Designing a minibinder for D,D-heptose 1,7-bisphosphate phosphatase

A phenylalanine sits among acidic residues on a helix of the target, D,D-heptose 1,7-bisphosphate phosphatase, close to a strand rich in tyrosines. A 63-residue helical binder lies across this surface. All structures and binding effects here are computational predictions, with no experimental measurements behind them.

Target sequence: MNKAVFLDRDGVINQLIVNPLTQEVESPNNPSELVILPGVIEALKKILKADYLLFIISNQPSYAKGKTSLENLFAVHDKLHSVFVENGILFSEYYYCYHHPEGIIPEYSIKCDCRKPGQKNVIDAIKKYNLDVNKSWFVGDQDMDIEFGKIAGTKTILIENELSISKRGKTNPDYFAKNLPQAVDIILKNES

Starting binder: MSERAREDAERLVRYLKKKGGPQLRQIARTYARMLSPEARAYFLERAREVLREEGIEPDDDLR

This is the structural model for those sequences.
Amino acid sequence: MNKAVFLDRDGVINQLIVNPLTQEVESPNNPSELVILPGVIEALKKILKADYLLFIISNQPSYAKGKTSLENLFAVHDKLHSVFVENGILFSEYYYCYHHPEGIIPEYSIKCDCRKPGQKNVIDAIKKYNLDVNKSWFVGDQDMDIEFGKIAGTKTILIENELSISKRGKTNPDYFAKNLPQAVDIILKNES
Amino acid sequence: MSERAREDAERLVRYLKKKGGPQLRQIARTYARMLSPEARAYFLERAREVLREEGIEPDDDLR
């Protein structure tokens, strides 16, 4: 069986954005807003060198909510993927959910099982990649990520990103970390 | 299928054609997940054609 590290994207891999009009903390809505957080590339290389499979599981409702275009969301992902490829980093899957039940774009304004903490994407990954969840990790910066990982049966690490303070503090992660580099050090010290 | 769903799927087929290369299956899987459920079947049919043109067999997620 294989071991995996599942990652949220925003606030873990790339910088969160403060919307200047609403003051809300958001995902990048276009590729010019995509900024990789310090040390992330080297942290991802360490995970791969330790024989973990890499996955992103991320809710991306901005198109459904009318905040950006679908083209912009594709472009954000394509830029991120290009950065990974240029650095020799290969993810097994990118699991994005573009749906939101309270969106304004009808075709994307649905309740689905792929939006975290819904389990569709992690169940699919476990089956396809023959994963041992007991040896696998979920790293995120919000309580919803910790809830997701605990339901799935992974170990959990909560990234204490300063821009996500309002979205955490109500769950009991297995570990806390300042950033992804520290989270990877924890993973490599606590392999079982 | 709505006009928006078809247009979204057709945009992603065009992007898939421009990408090419050895990671095309992964890119197609990622793009399919980005689409509305009603557009996904339409996209997958077209994506399999793009894969065939590149000599790439679809995996179970792309069938």

Arg40, in the binder's third helix, only grazes the target's His99. What does Arg40Asn do? Predicted binding is reduced, and the starting design stays. Asn40 finds no lasting partner, and so faint an original contact hardly explains the loss.

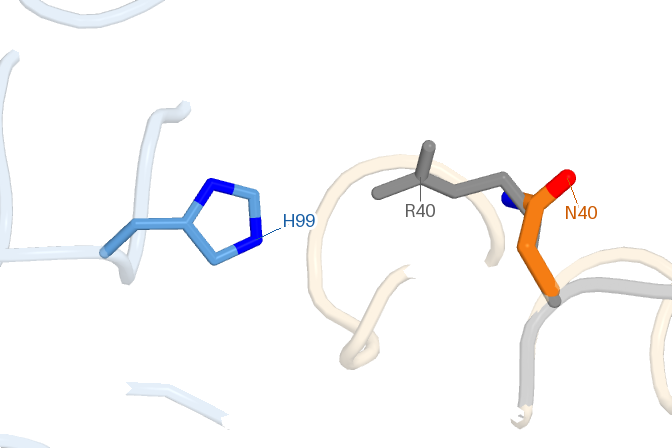
Arg40Asn near the target's His99, with the old side chain gray, the new one orange and target residues blue. These views use one predicted model apiece and draw its polar contacts as dashes; a bond that most other predictions lack is treated as absent in the text.

Tyr15, in the binder's first helix, rests against the target's Phe74. How does Tyr15Arg compare? Predicted affinity rises, and this becomes the best design so far. Arg15 still meets Phe74, also touches Ala75, and forms salt bridges with the target's Glu71 and Asp78. Arginine probably suits this spot because its hydrocarbon stem can cover a ring while its charged tip reaches the surrounding acids.

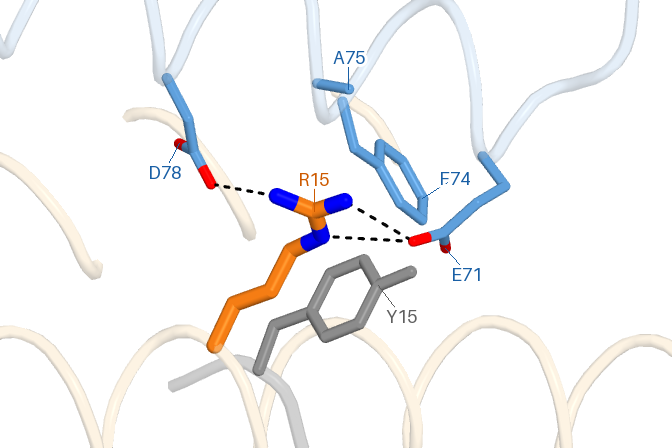
Tyr15Arg with the target's Glu71, Phe74, Ala75 and Asp78.

In the binder's second helix, Gln26 hydrogen-bonds to the backbone of the target's Phe91 and leans on Tyr94. What follows from Gln26His? The variant ranks worse, so glutamine stays. His26 keeps both contacts and adds a hydrogen bond to the target's Ser92 backbone, while the binder's Gln23 loses touch with the target's Leu90. The rigid ring may disturb the nearby fit, though the contacts give no clear cause.

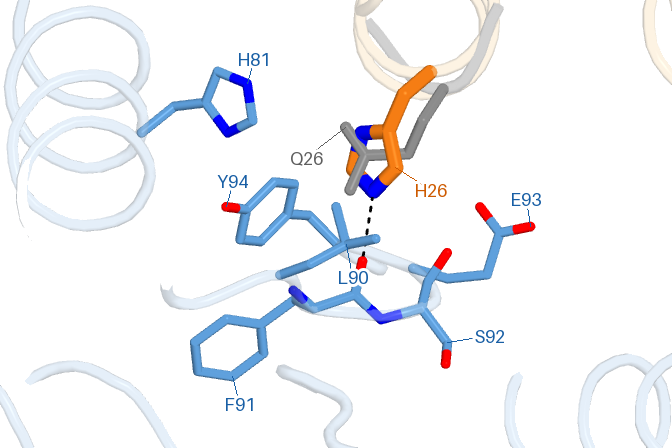
Gln26His with the target's Phe91, Ser92 and Tyr94.

Tyr31, also in the binder's second helix, lies against the target's Asp78 and hydrogen-bonds to it. How does Tyr31Arg fare? Predicted binding is greatly reduced, and the change is dropped. The binder cannot be placed reliably on the target. Although arginine could pair with an aspartate, a flexible charged chain may be a poor substitute for the ring's shape.

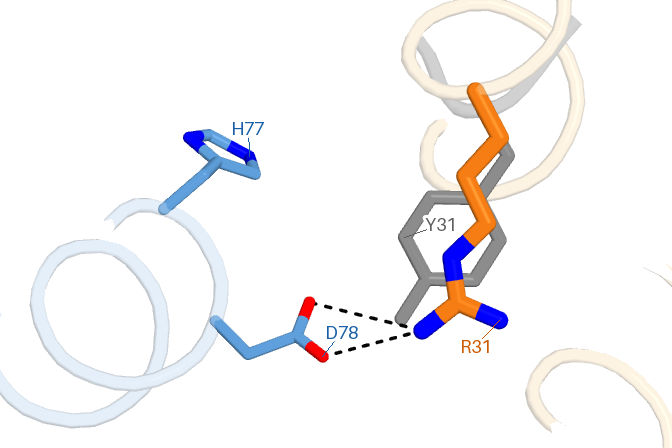
Tyr31Arg with the target's His77 and Asp78.

Further along that helix, the binder's Arg33 forms a salt bridge with the target's Glu93, hydrogen-bonds to the Tyr94 backbone and rests on Tyr95. What is the effect of Arg33Lys? Predicted affinity falls sharply, so arginine stays. The variant's position on the target is uncertain. Lysine keeps the charge but presumably cannot replace the flat guanidinium group, which donates hydrogen bonds in several directions.

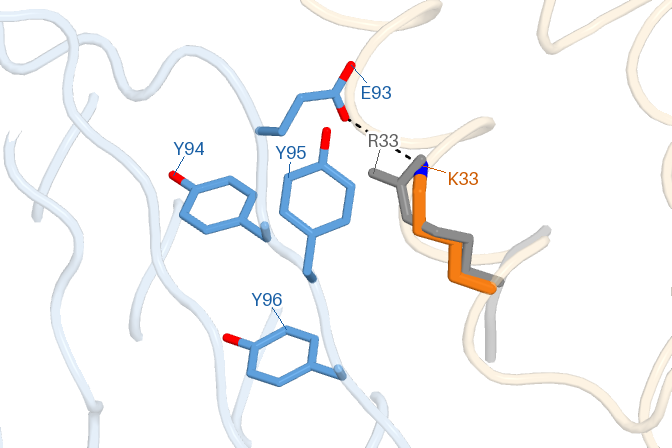
Arg33Lys with the target's Glu93, Tyr94 and Tyr95.

The binder's Arg15 pairs with the target's Glu71 and Asp78 and covers Phe74 and Ala75. Where does Arg15Trp rank? It ranks worse than the best design so far and is set aside. Trp15 touches Phe74, Ala75 and Asp78 but makes no salt bridges, suggesting that a broad ring does not repay the lost charge.

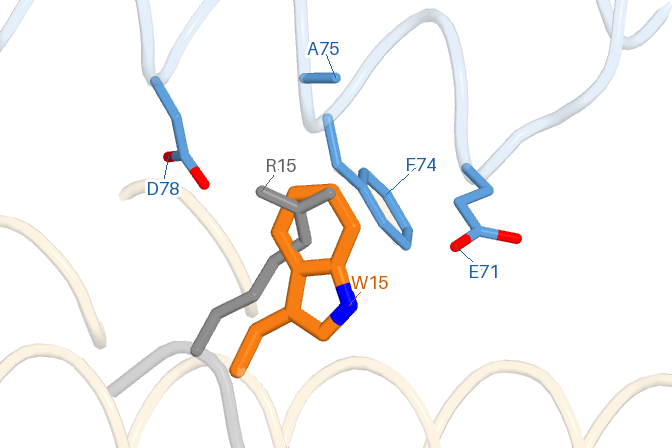
Arg15Trp with the target's Glu71, Phe74, Ala75 and Asp78.

What happens with Tyr31His, which replaces the binder tyrosine that touches and hydrogen-bonds to the target's Asp78? The variant ranks far worse, and tyrosine stays. His31 still hydrogen-bonds to Asp78, but its ring now lies against the target's Phe74 and His77. The hydrogen bond alone is evidently insufficient, and tyrosine's reach and size may matter too.

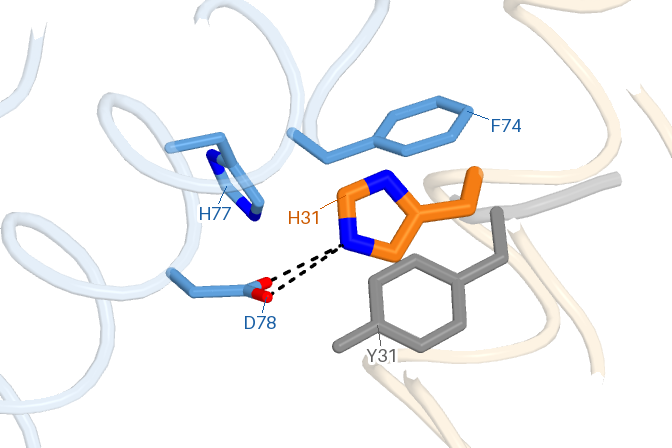
Tyr31His with the target's Phe74, His77 and Asp78.

Asp8, in the binder's first helix, sits against the target's Leu70. What does Asp8His bring? Predicted binding is improved, and the change joins Arg15 in the best design so far. His8 touches both Leu70 and Phe74 and hydrogen-bonds to the target's Glu71. A polar ring probably covers these nonpolar side chains better than a carboxylate does, and it removes a negative charge from an acidic neighborhood.

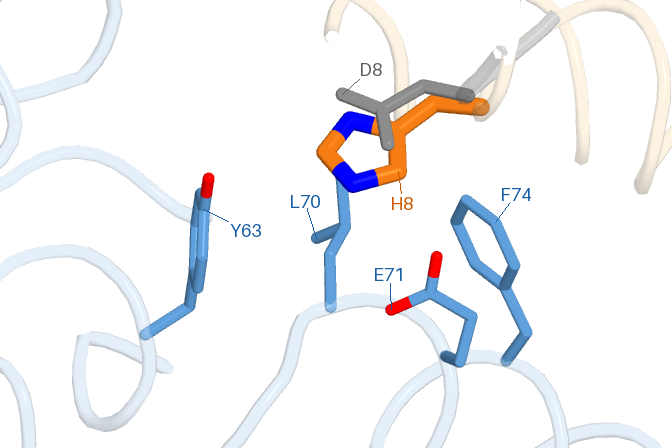
Asp8His with the target's Tyr63, Leu70, Glu71 and Phe74.

In the binder's tail, Asp61 forms a salt bridge with the target's Lys128 but also lies near the like-charged Glu93. How does Asp61Pro turn out? Predicted affinity falls, so aspartate stays. Pro61 has no persistent contact, and the binder's Asp59 loses its own bridge to Lys128. Those attractions seem to outweigh the repulsion, and proline may also redirect the tail.

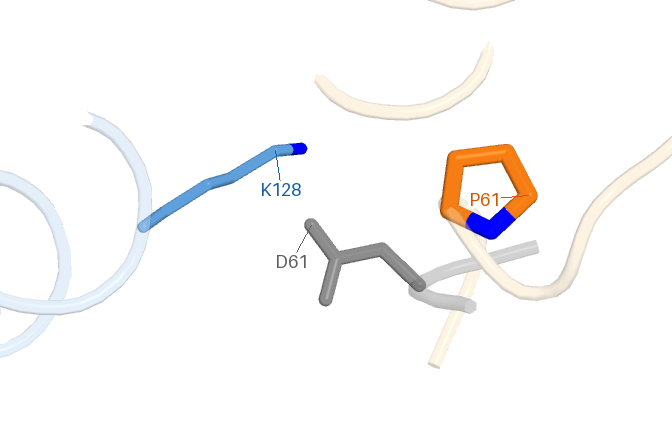
Asp61Pro with the target's Lys128.

Arg11, in the binder's first helix, lies against the target's Glu71 and forms a salt bridge with it. What comes of reversing the charge with Arg11Asp? The variant ranks better and is carried forward with His8 and Arg15. Asp11 touches the target's Phe74 but sits close to the negative Glu71, so the contacts explain the gain poorly. One possibility lies within the binder, where an acid one turn from Arg15 could steady the helix.

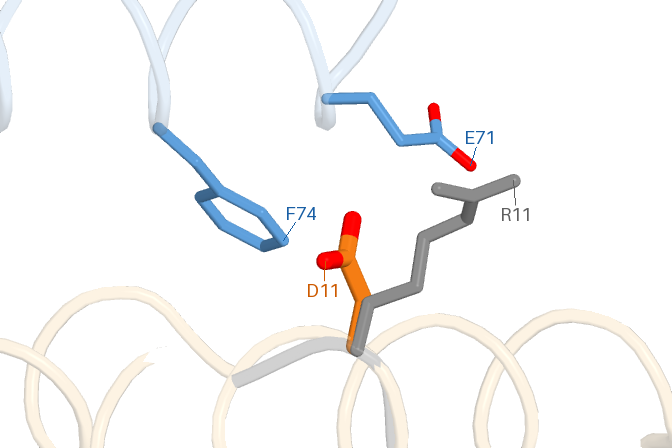
Arg11Asp with the target's Glu71 and Phe74.

In this design, the binder's Arg15 rests on the target's Phe74 and pairs with Asp78. What does Arg15Phe do here? Predicted binding is reduced, and arginine is retained. The binder shifts, with Phe15 meeting the target's Leu70, Glu71 and Phe74 while the binder's His8 loses Leu70 and Phe74. Like tyrosine and tryptophan, phenylalanine cannot form a salt bridge, which probably explains why all three trail arginine.

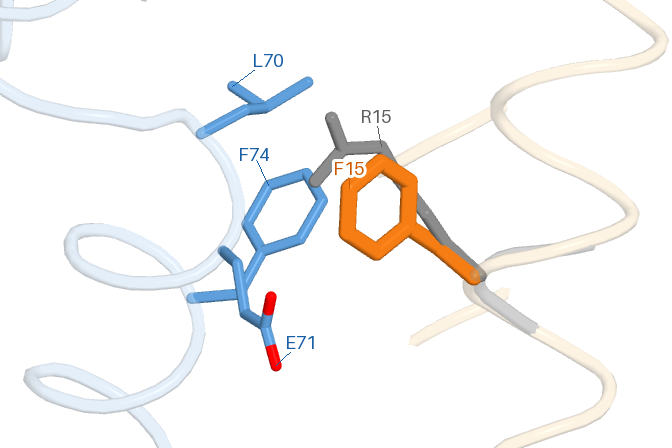
Arg15Phe with the target's Leu70, Glu71 and Phe74, the old binder laid onto the new pose.

The binder's Asp11 touches the target's Phe74 and sits near Glu71. How does the longer acid of Asp11Glu compare? Predicted binding is essentially unchanged, and the best design so far keeps aspartate. Glu11 still meets Phe74 and is no longer close to Glu71. That repulsion apparently costs little, and either acid seems to serve.

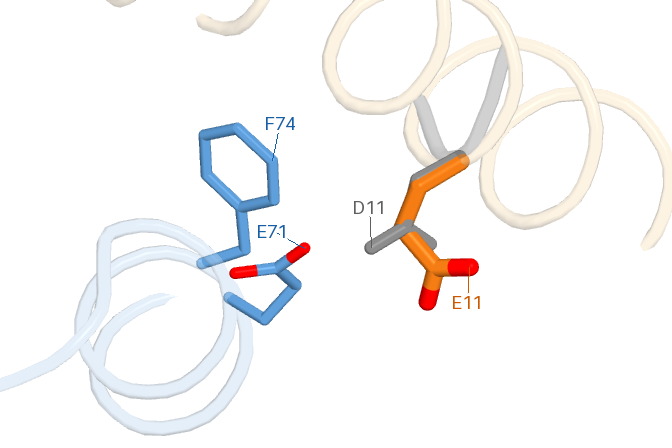
Asp11Glu with the target's Glu71 and Phe74.

The binder's Tyr31 still lies against the target's Asp78 and hydrogen-bonds to it. What is the result of Tyr31Leu? Predicted affinity falls steeply, and the change is discarded. Leu31 holds no stable contact with the target. The binder's Arg15 also loses its bridge to Asp78, and its Met34 parts from the target's His77. Together with the arginine and histidine variants, this suggests that tyrosine's ring and hydroxyl jointly organize the middle of the interface.

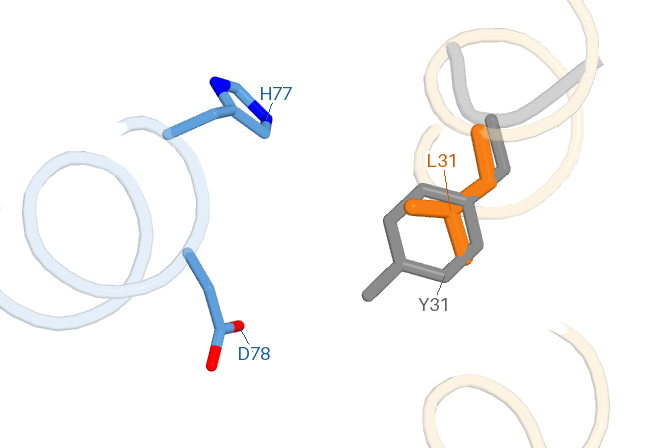
Tyr31Leu with the target's His77 and Asp78.

The binder's Arg33 engages the target's Glu93, Tyr94 backbone and Tyr95. How does Arg33Phe fare? It ranks far worse, so arginine stays. No dependable arrangement of the complex emerges. Phenylalanine offers a flat face without charge, whereas lysine offers charge without a flat face, so the position probably needs arginine's combination of shape, charge and hydrogen bonding.

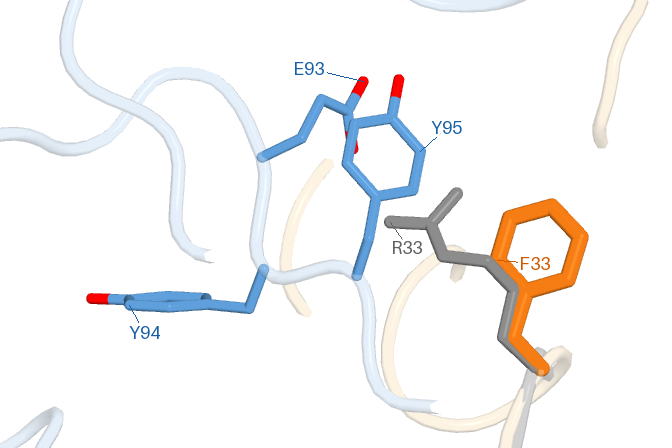
Arg33Phe with the target's Glu93, Tyr94 and Tyr95, the variant laid onto the earlier design's pose.

What about Asp11Trp, at the binder aspartate that touches the target's Phe74 beside Glu71? Predicted binding is reduced, and aspartate remains. Trp11 spreads over the target's Glu71, Phe74 and Ala75, but the binder's Arg15 loses Phe74 and its Lys19 loses a salt bridge to the target's Asp78. The bulky ring seems to displace useful neighbors, and it lacks the negative charge shared by the two best residues tried here.

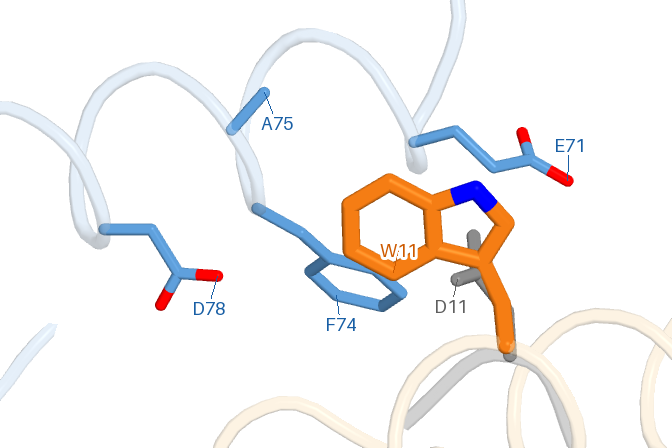
Asp11Trp with the target's Glu71, Phe74, Ala75 and Asp78.

The best design overall carries Asp8His/Arg11Asp/Tyr15Arg, all in the first helix. It ranks far better than the start, and its interface is predicted with confidence.

Final binder: MSERAREHAEDLVRRLKKKGGPQLRQIARTYARMLSPEARAYFLERAREVLREEGIEPDDDLR

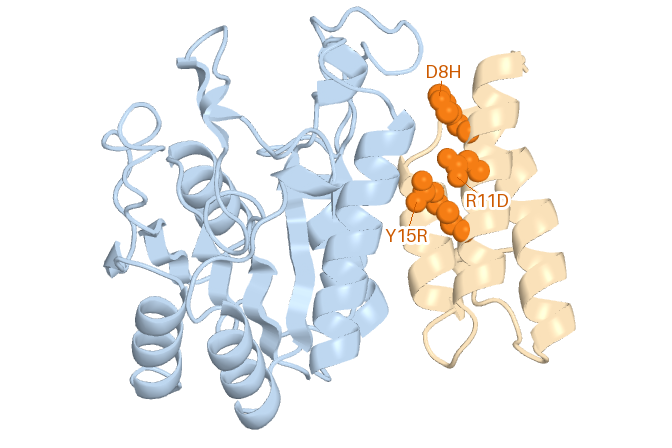
The final complex, with the target pale blue, the binder pale orange and the side chains that differ from the start as orange spheres.

The predictions favor a binder that surrounds the target's Phe74, here with His8, Asp11, Leu12, Arg15 and Met34. On the binder's first helix, they prefer histidine to aspartate at position 8, either acid at 11, and arginine at 15, which joins Lys19 in pairing with the target's Asp78. On the second helix, they depend most on Tyr31 against the target's Asp78 and on Arg33 against its Glu93, Tyr94 and Tyr95. They also favor keeping the binder's Gln26 beside the target's Phe91 backbone, its Asp61 near the target's Lys128, and its Arg40. They disfavor aromatic rings at binder position 15, tryptophan or arginine at 11, and every substitute tried at 31 and 33, even those that keep a charge or a hydrogen bond.